Side-chain replacements in a minibinder against a NifU N-terminal domain protein

The target was the NIF system FeS cluster assembly NifU N-terminal domain-containing protein from a Gammaproteobacteria bacterium.

Target sequence: MEKLYQTTILEHGQRPHNFGKPQTVFISREGFNHLCGDKISLYSSKNKSNLYLMFESVGCVICKASASLMTITINESSIEKAINTIDDIMNGIKNGNIDLDVFSEDVTCLNQIVNYPSRINCALLPWKTAKDLIEDLKYD

Starting binder sequence: SKERRVMGALKKEVARAKAAGDPDEERIAQILLDVLEKGELPPDFSPADQAAQRRVLERVYTAVDAQ

Co-folded model of the target and the binder:
């Protein structure tokens, strides 16, 4: 079996999409995983009509790769669509069943994490943090 | 495939690091190659090794981009 998802994790960890703090920050949120020490900072830019997130992180390759995959999955989405996608992907990470017919093979690499239970929270952290940020945007 | 290109670049990286006398980069490149060959999840390297990992992978993906 070709193991495409390992190279996807390495690539997104090494060359994360949307990595960095934008020049103008509209709203930000931090997330922290006390068990492994992962930290993520999410930043929303000025584009209020559609979601556009950038991030910084300190910690493991899984957290960084998951954050990169999260941004490319939900950026340019409406707030409502992004919430639904986050909930779907978080359930999919926990159960190993992110829908291959709905989502790209890039983000579906996170289906592998179910086989590594100690890494599930590393993979979930960016998505949980994004949900928190989006809830802040809804009450802005 | 992208996986084959990444593994090929890692093999070259092992050889480069050995010739350069850089045992940390050689070991890390070999670990990453072994992990990909076995289909295992990439390991978390120690903070001391993470800088070498970033240098190794940057050369790997630069080489892959040039193909």
């Amino acid at each position: 079996m070709e193991k495409l998802y390992q190279t996807t994790i390495l690539e997104h960890g090494q060359r994360p999409h949307n990595f960095g703090k934008p020049q103008t920050v509209f709203i930000s949120r931090e997330g922290f995983n006390h068990l492994c020490g992962d930290k993520i900072s999410l930043y929303s830019s000025k584009n209020k009509s559609n979601l556009y997130l950038m991030f910084e992180s300190v910690g493991c390759v899984i957290c960084k790769a998951s954050a990169s995959l999260m941004t490319i999955t939900i950026n340019e989405s409406s707030i409502e669509k992004a919430i639904n996608t986050i909930d779907d992907i978080m359930n999919g990470i926990k159960n190993g069943n992110i829908d291959l017919d709905v989502f790209s093979e890039d983000v579906t690499c996170l289906n592998q994490i179910v086989n590594y239970p100690s890494r599930i929270n590393c993979a979930l952290l960016p998505w949980k943090t994004a949900k928190d940020l989006i809830e802040d945007l809804k009450y802005d | 495939s992208k996986e084959r290109r990444v593994m090929g670049a890692l093999k070259k990286e092992v050889a480069r690091a050995k010739a350069a006398g850089d045992p940390d980069e050689e070991r890390i490149a070999q670990i990453l190659l072994d992990v990909l060959e076995k289909g295992e999840l990439p390991p978390d390297f120690s903070p001391a090794d993470q800088a070498a990992q970033r240098r190794v992978l940057e050369r790997v993906y630069t080489a892959v981009d040039a193909q």

All structures and binding effects described here were computed by a model, and none was measured.

The first round made the replacement E58N in the binder's third helix, and computed binding went down sharply. Glutamate had formed a hydrogen bond with target Q14 and a salt bridge with target R15. Asparagine is shorter and neutral, so it probably could not serve both partners, and the model no longer placed the binder reliably. The starting design remained the incumbent, the best design so far.

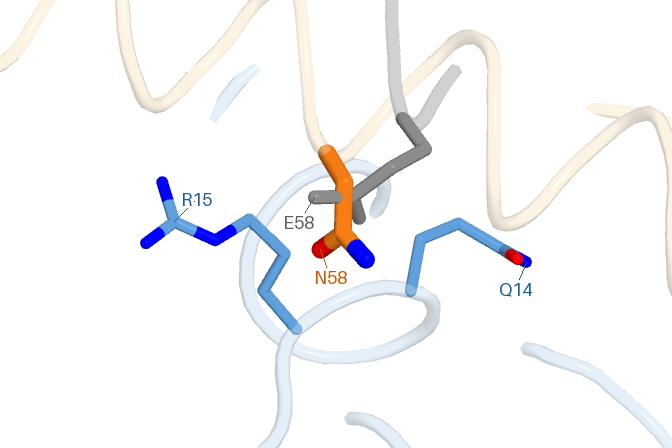
E58N beside target Q14 and R15, with the old side chain gray, the new one orange and target residues blue. These views use one predicted model apiece and draw its polar contacts as dashes; a bond that most other predictions lack is treated as absent in the text.

Round 2 tried E3Y in the first helix. The variant scored above the starting design and became the incumbent. Like the glutamate before it, tyrosine lay against target K3 and T7, perhaps offering them a broader surface. Elsewhere, binder L36 lost touch with target T7, and hydrogen bonds from binder G39 and Y61 disappeared, so the contacts gave no clear account of the gain.

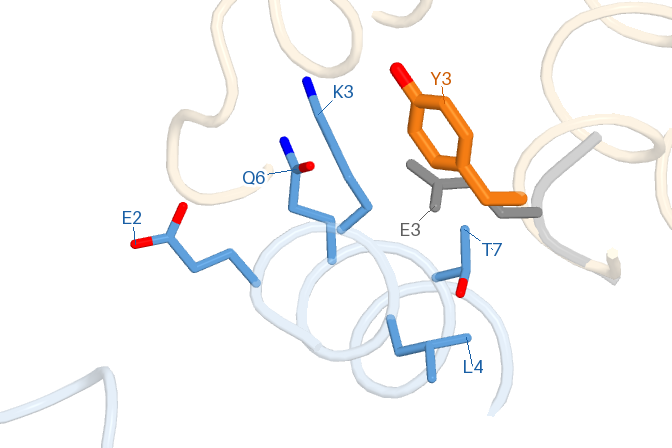
E3Y with target K3, T7 and neighboring residues.

L36A and E58T came together in round 3, giving a design far inferior by the score, which was dropped. Leucine, in the second helix, had rested against target Q6 and L10, and alanine offers much less nonpolar surface. Threonine lacks the reach and charge that glutamate had brought to target Q14 and R15. No dependable complex emerged, and either replacement could have been responsible.

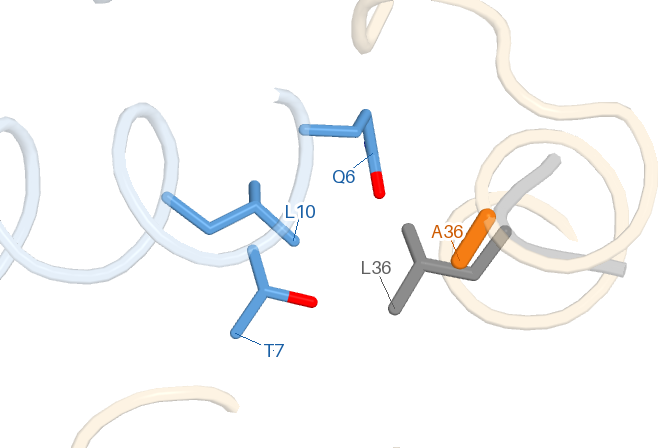
L36A with target Q6, T7 and L10.

With L36F in round 4, the design was much less likely to bind, by the model. Phenylalanine kept the position hydrophobic, but its rigid ring may have fitted poorly where leucine had met target Q6 and L10. The predicted arrangement was too uncertain to show new contacts, and leucine stayed.

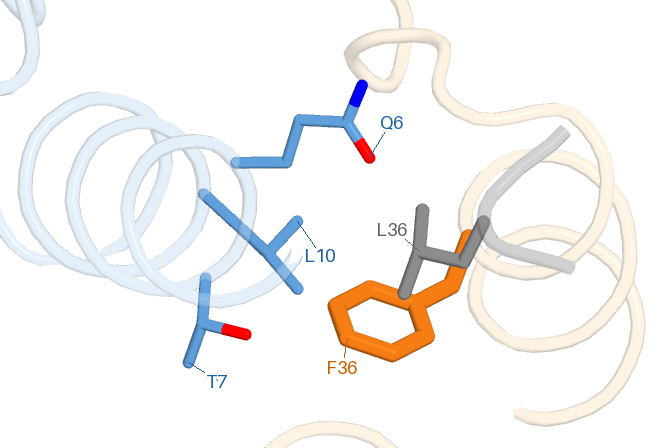
L36F with target Q6, T7 and L10.

Round 5 introduced K2Q near the start of the first helix and scored far below the incumbent. Lysine had made a salt bridge with target E11, which neutral glutamine cannot reproduce. The model failed to settle on a binding geometry, suggesting that this charge pair helped to position the helix. Lysine was retained.

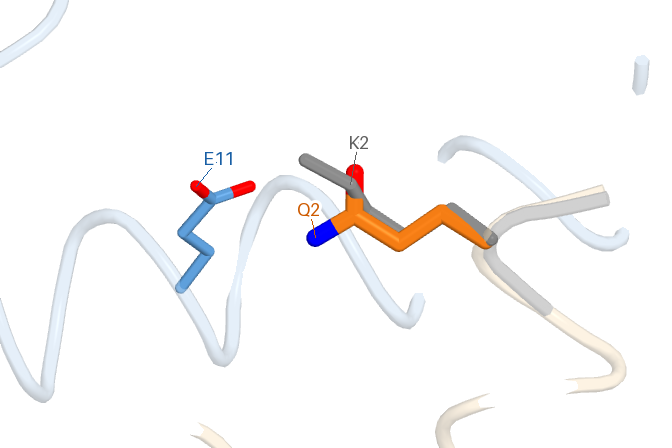
K2Q near target E11, with the variant laid onto the earlier design's pose.

In round 6, L36H gave a design expected to be a much weaker binder, and it was discarded. Histidine put a flat, polar ring where an aliphatic side chain had covered target Q6 and L10. Its shape and polarity may both have been unsuitable, although the binder's placement was too doubtful to tell.

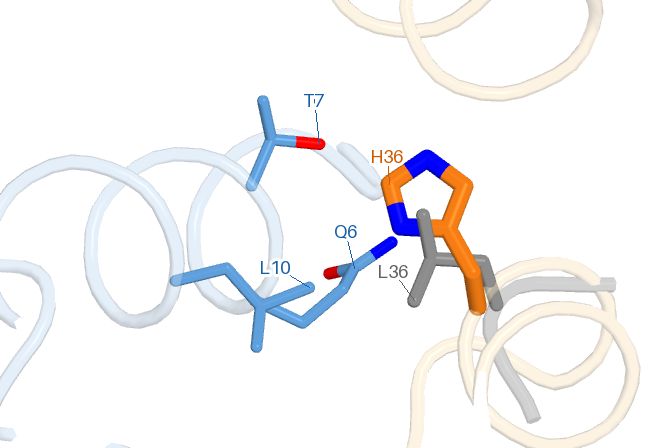
L36H with target Q6, T7 and L10.

Round 7 combined D44Q, in the loop between the second and third helices, with R54S in the third helix. Computed binding went up, and both were carried forward. Glutamine stayed against target C60 but gave up aspartate's salt bridge with target R119 and its hydrogen bond to the backbone of target V61. Serine kept the backbone hydrogen bond that arginine had made with target Q14 and added a side-chain bond to it. Nearby, binder P42 moved away from target Q6 and I9 and onto V61, while the backbone of binder L36 bonded to target Q6. The added bond or the resettled loop may have outweighed the losses, but neither replacement could be credited alone.

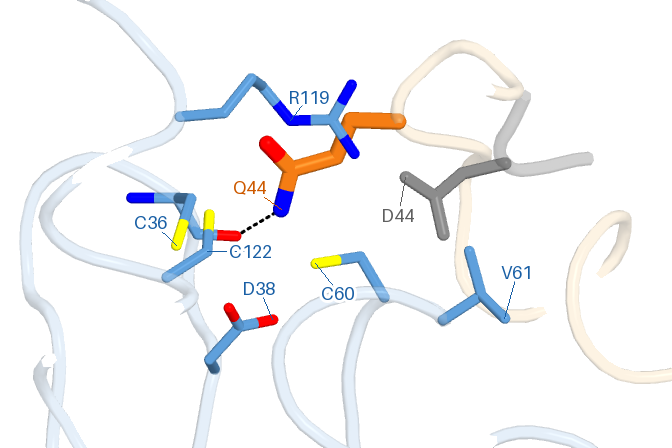
D44Q among target C36, D38, C60, V61, R119 and C122.

The pair in round 8, E40H in the loop and Y61N in the third helix, was far inferior by the score and was not kept. Binder E40 had bonded to target Q6 through its backbone, which histidine could in principle also do. Binder Y61 had spread across target L10, E11 and Q14 and donated a hydrogen bond to the E11 backbone. Loss of that large ring was a plausible cause, but the replacements were not separated and the complex could not be modelled with confidence.

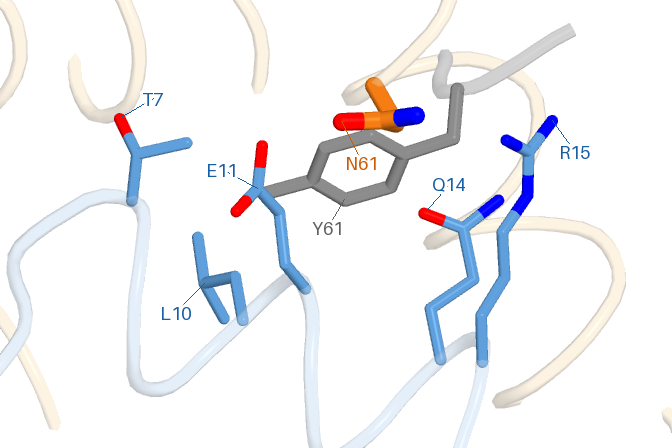
Y61N with target T7, L10, E11, Q14 and R15.

P42I, a loop replacement, scored below the incumbent in round 9. Isoleucine preserved proline's contacts with target L10 and V61 and its backbone hydrogen bond to target R119. However, neighboring binder L41 shifted from target Y5 and I9 toward R119, and binder L36 lost its backbone bond to target Q6. Proline restricts the backbone and may have held the loop in a more useful shape. It remained in place.

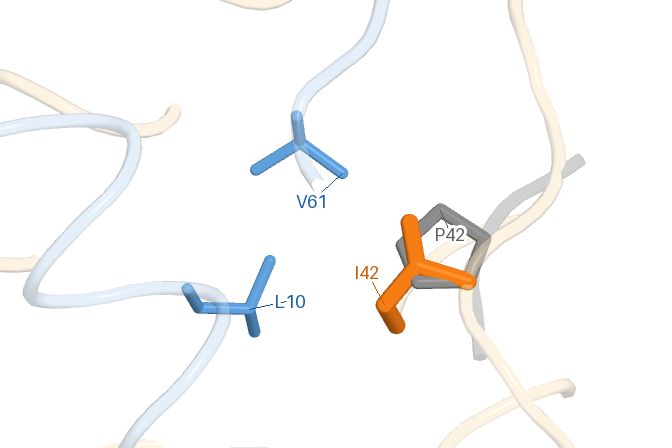
P42I with target L10 and V61.

When round 10 joined V35I in the second helix with E58V, computed binding fell steeply, and both were rejected. Valine at 35 had only grazed target Q6, whereas the isoleucine variant made a backbone hydrogen bond to it. Valine at 58 lost the hydrogen bond to target Q14 and the salt bridge with R15, and binder S54 also lost its backbone bond to Q14. The stripped polar contacts were the likelier cause, given the result of E58N alone.

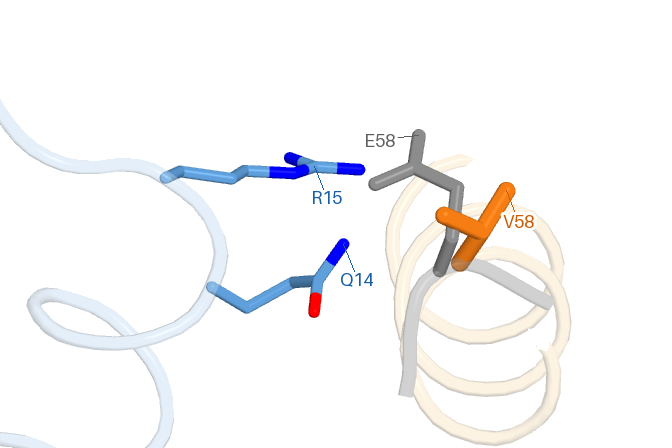
E58V with target Q14 and R15.

Round 11 tested L36S, which was expected to be a weaker binder than the incumbent. Leucine had fitted against target Q6 and L10 and made a backbone hydrogen bond to Q6. The small, polar serine only brushed target K3, Q6 and L10, and binder G39 and L41 lost their hold on target Y5. Serine seemed too small to fill the site, and leucine was kept.

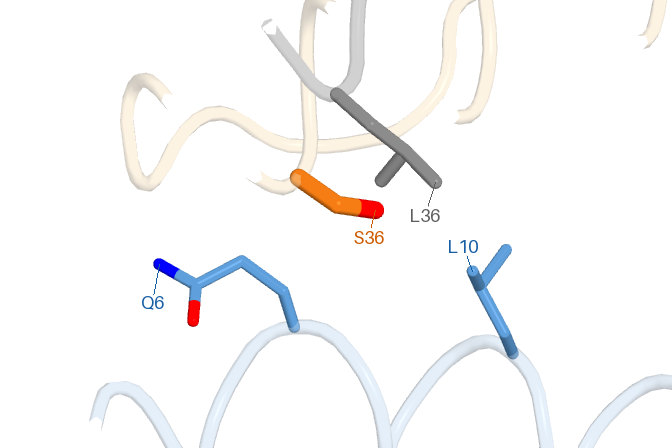
L36S with target Q6 and L10.

E58D, in round 12, scored far below the incumbent and was set aside. Aspartate kept the salt bridge with target R15 but, being one methylene shorter, no longer hydrogen-bonded to target Q14. Binder L41 also slipped off target I9. Negative charge alone was therefore insufficient, and the position appeared to need glutamate's length to engage both residues.

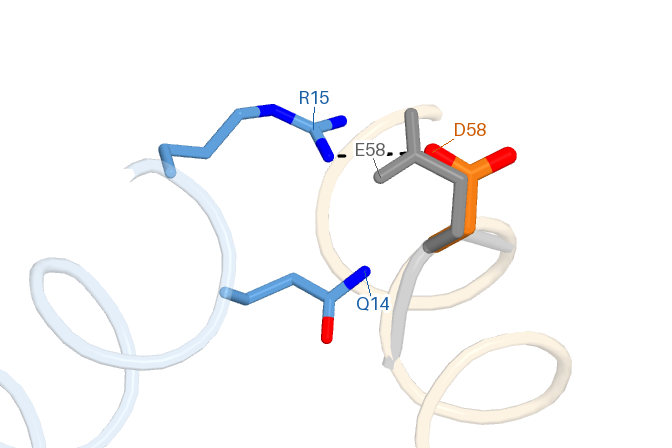
E58D with target Q14 and R15.

Round 13 returned to L36F, now in the design carrying Q44 and S54. It was inferior by the score, though less severely than before, and was not adopted. Phenylalanine maintained leucine's backbone hydrogen bond to target Q6 and its contacts with Q6 and L10, and also reached target T7. These contacts did not explain the decline, but they showed that touching more of the target need not improve a prediction.

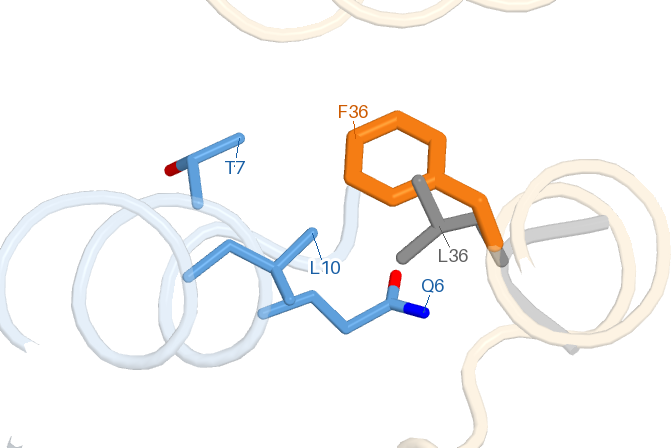
L36F in the design carrying Q44 and S54, with target Q6, T7 and L10.

Two third-helix replacements, L57Q and Y61N, made the round 14 design far less likely to bind, by the model. Leucine had leaned on target Q14, and tyrosine had covered target L10, E11 and Q14. Two amides probably removed much of the nonpolar surface from this face, and no trustworthy arrangement was found. Their separate effects were unknown, and the incumbent stood.

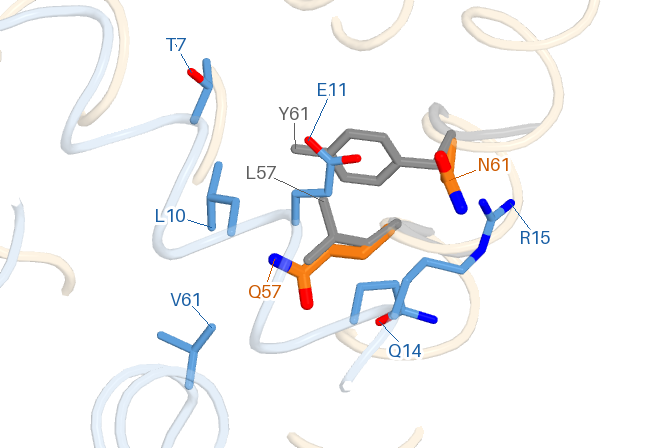
L57Q and Y61N near target L10, E11, Q14 and R15, with the variant laid onto the earlier design's pose.

Round 15 made the single replacement Y61F, which was superior by the score and became the incumbent. Phenylalanine covered target L10, E11 and Q14 as tyrosine had, without the hydrogen bond to the E11 backbone. Binder V6 also regained contact with target T7. The ring thus appeared to be the useful part, and the hydroxyl's bond may not have repaid the cost of taking a polar group out of water.

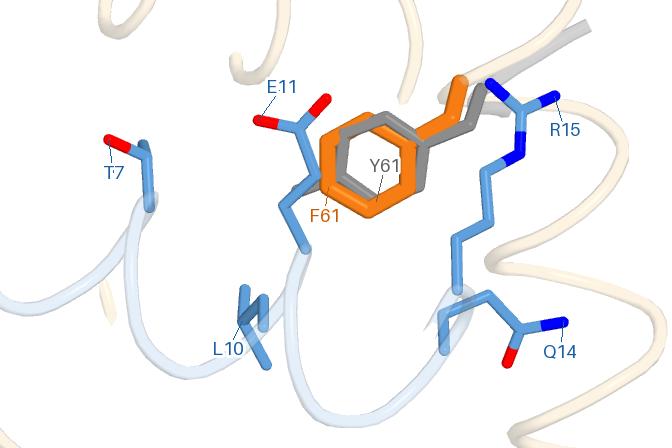
Y61F with target T7, L10, E11, Q14 and R15.

Y3E restored the original residue in round 16, and computed binding was essentially unchanged. Glutamate met target K3 and T7 just as tyrosine had, while the backbone of binder G39 exchanged target Y5 and Y116 for Q6. Tyrosine was retained, but its earlier advantage seemed to depend on the rest of the design.

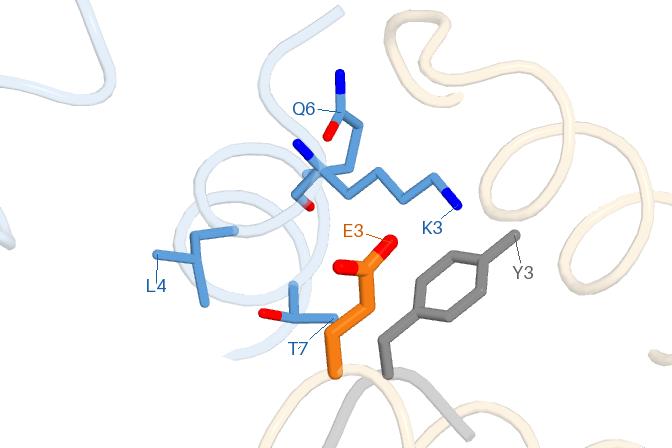
Y3E with target K3, L4, Q6 and T7.

Round 17 paired P42S in the loop with D65N near the end of the third helix. The result was expected to be a much weaker binder and was abandoned. Serine made only faint contact with target L10 and R119, losing proline's contact with V61 and its backbone bond to R119. Asparagine lost aspartate's salt bridge and merely skimmed target E11 and R15. Each removed a plausible support, so the decline could not be assigned to one.

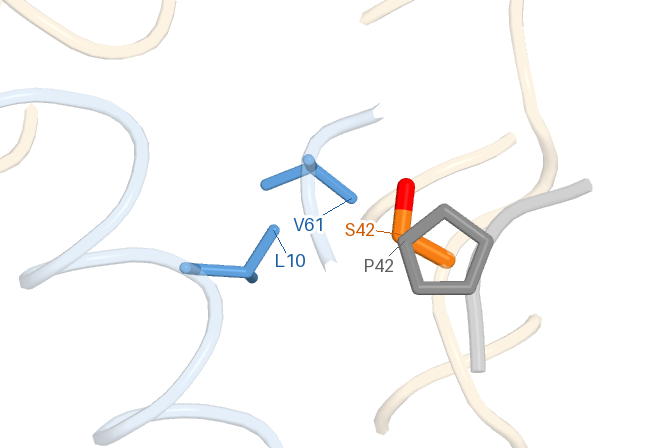
P42S with target L10 and V61.

In round 18, P42I was tried in the design carrying F61, and computed binding again went down. Isoleucine reproduced proline's contacts with target L10, V61 and R119, but the backbone bond to target Y116 passed from binder G39 to L41. This second rearrangement supported the inference that proline mattered for loop shape, and it was kept.

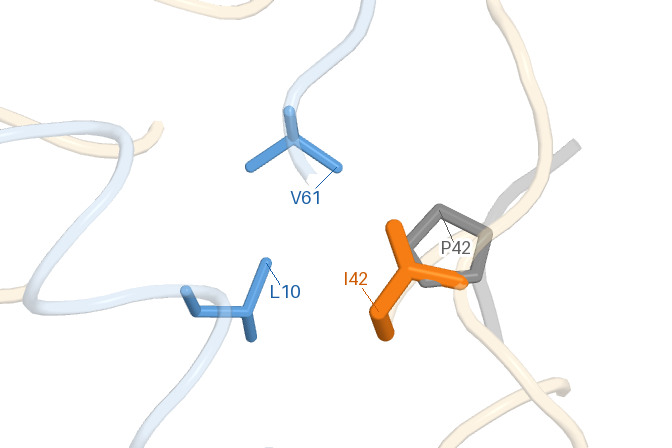
P42I in the design carrying F61, with target L10 and V61.

M7I, in the first helix, scored about level with the incumbent in round 19. Neither methionine nor isoleucine made sustained contact with the target, which probably explained the indifference, although binder G39 lost its backbone bond to target Y116. Methionine stayed.

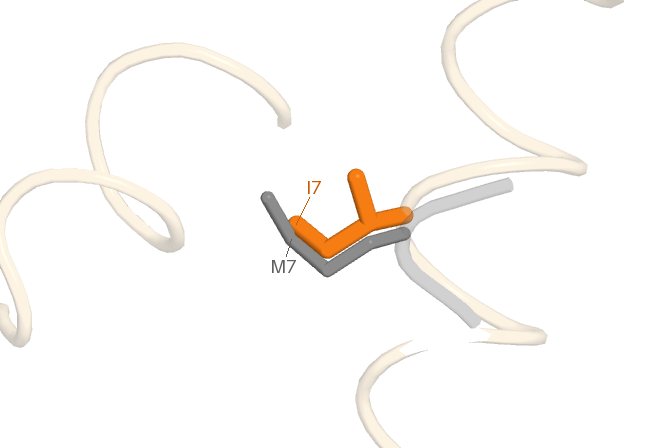
M7I, with no target residue close enough to be drawn.

The best design overall was that of round 15, carrying E3Y, D44Q, R54S and Y61F. It scored far above the starting design, and its interface was predicted with confidence.

Final binder sequence: SKYRRVMGALKKEVARAKAAGDPDEERIAQILLDVLEKGELPPQFSPADQAAQSRVLERVFTAVDAQ

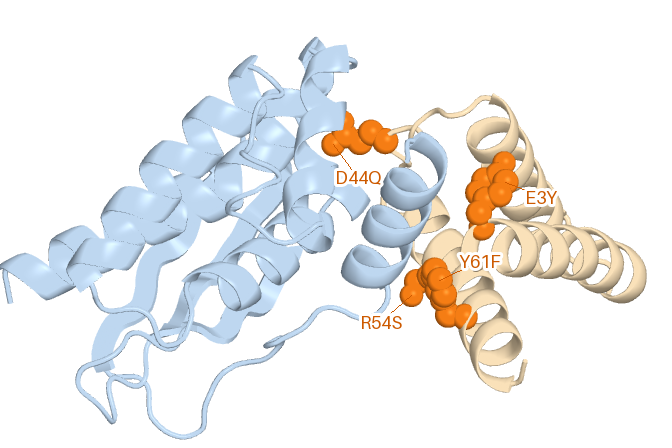
The whole final complex, with the target pale blue, the binder pale orange and side chains differing from the start as orange spheres.

The predictions favored a binder that covered the target's helical surface from Q6 to Q14 with well-fitted nonpolar groups and met its charged residues with opposite charges. Binder position 58 needed glutamate, long enough to engage both target Q14 and R15, and position 2 favored lysine opposite target E11. Position 61 did best with phenylalanine over target L10, E11 and Q14. Position 36 preferred leucine against target Q6 and L10 to both smaller and aromatic residues. Proline at 42 suited target L10 and V61, in a loop whose L41 lay against target Y5, I62 and Y116.

Q44 and S54 were favored as a pair. Binder L57 against target Q14 and D65 opposite target R15 seemed worth preserving, though neither was tested alone. Positions 3 and 7 tolerated the alternatives tried. The predictions argued against shortening or neutralizing E58, removing the charge of K2, replacing L36 or P42, and combinations that exchanged the ring at 61 for a small polar side chain.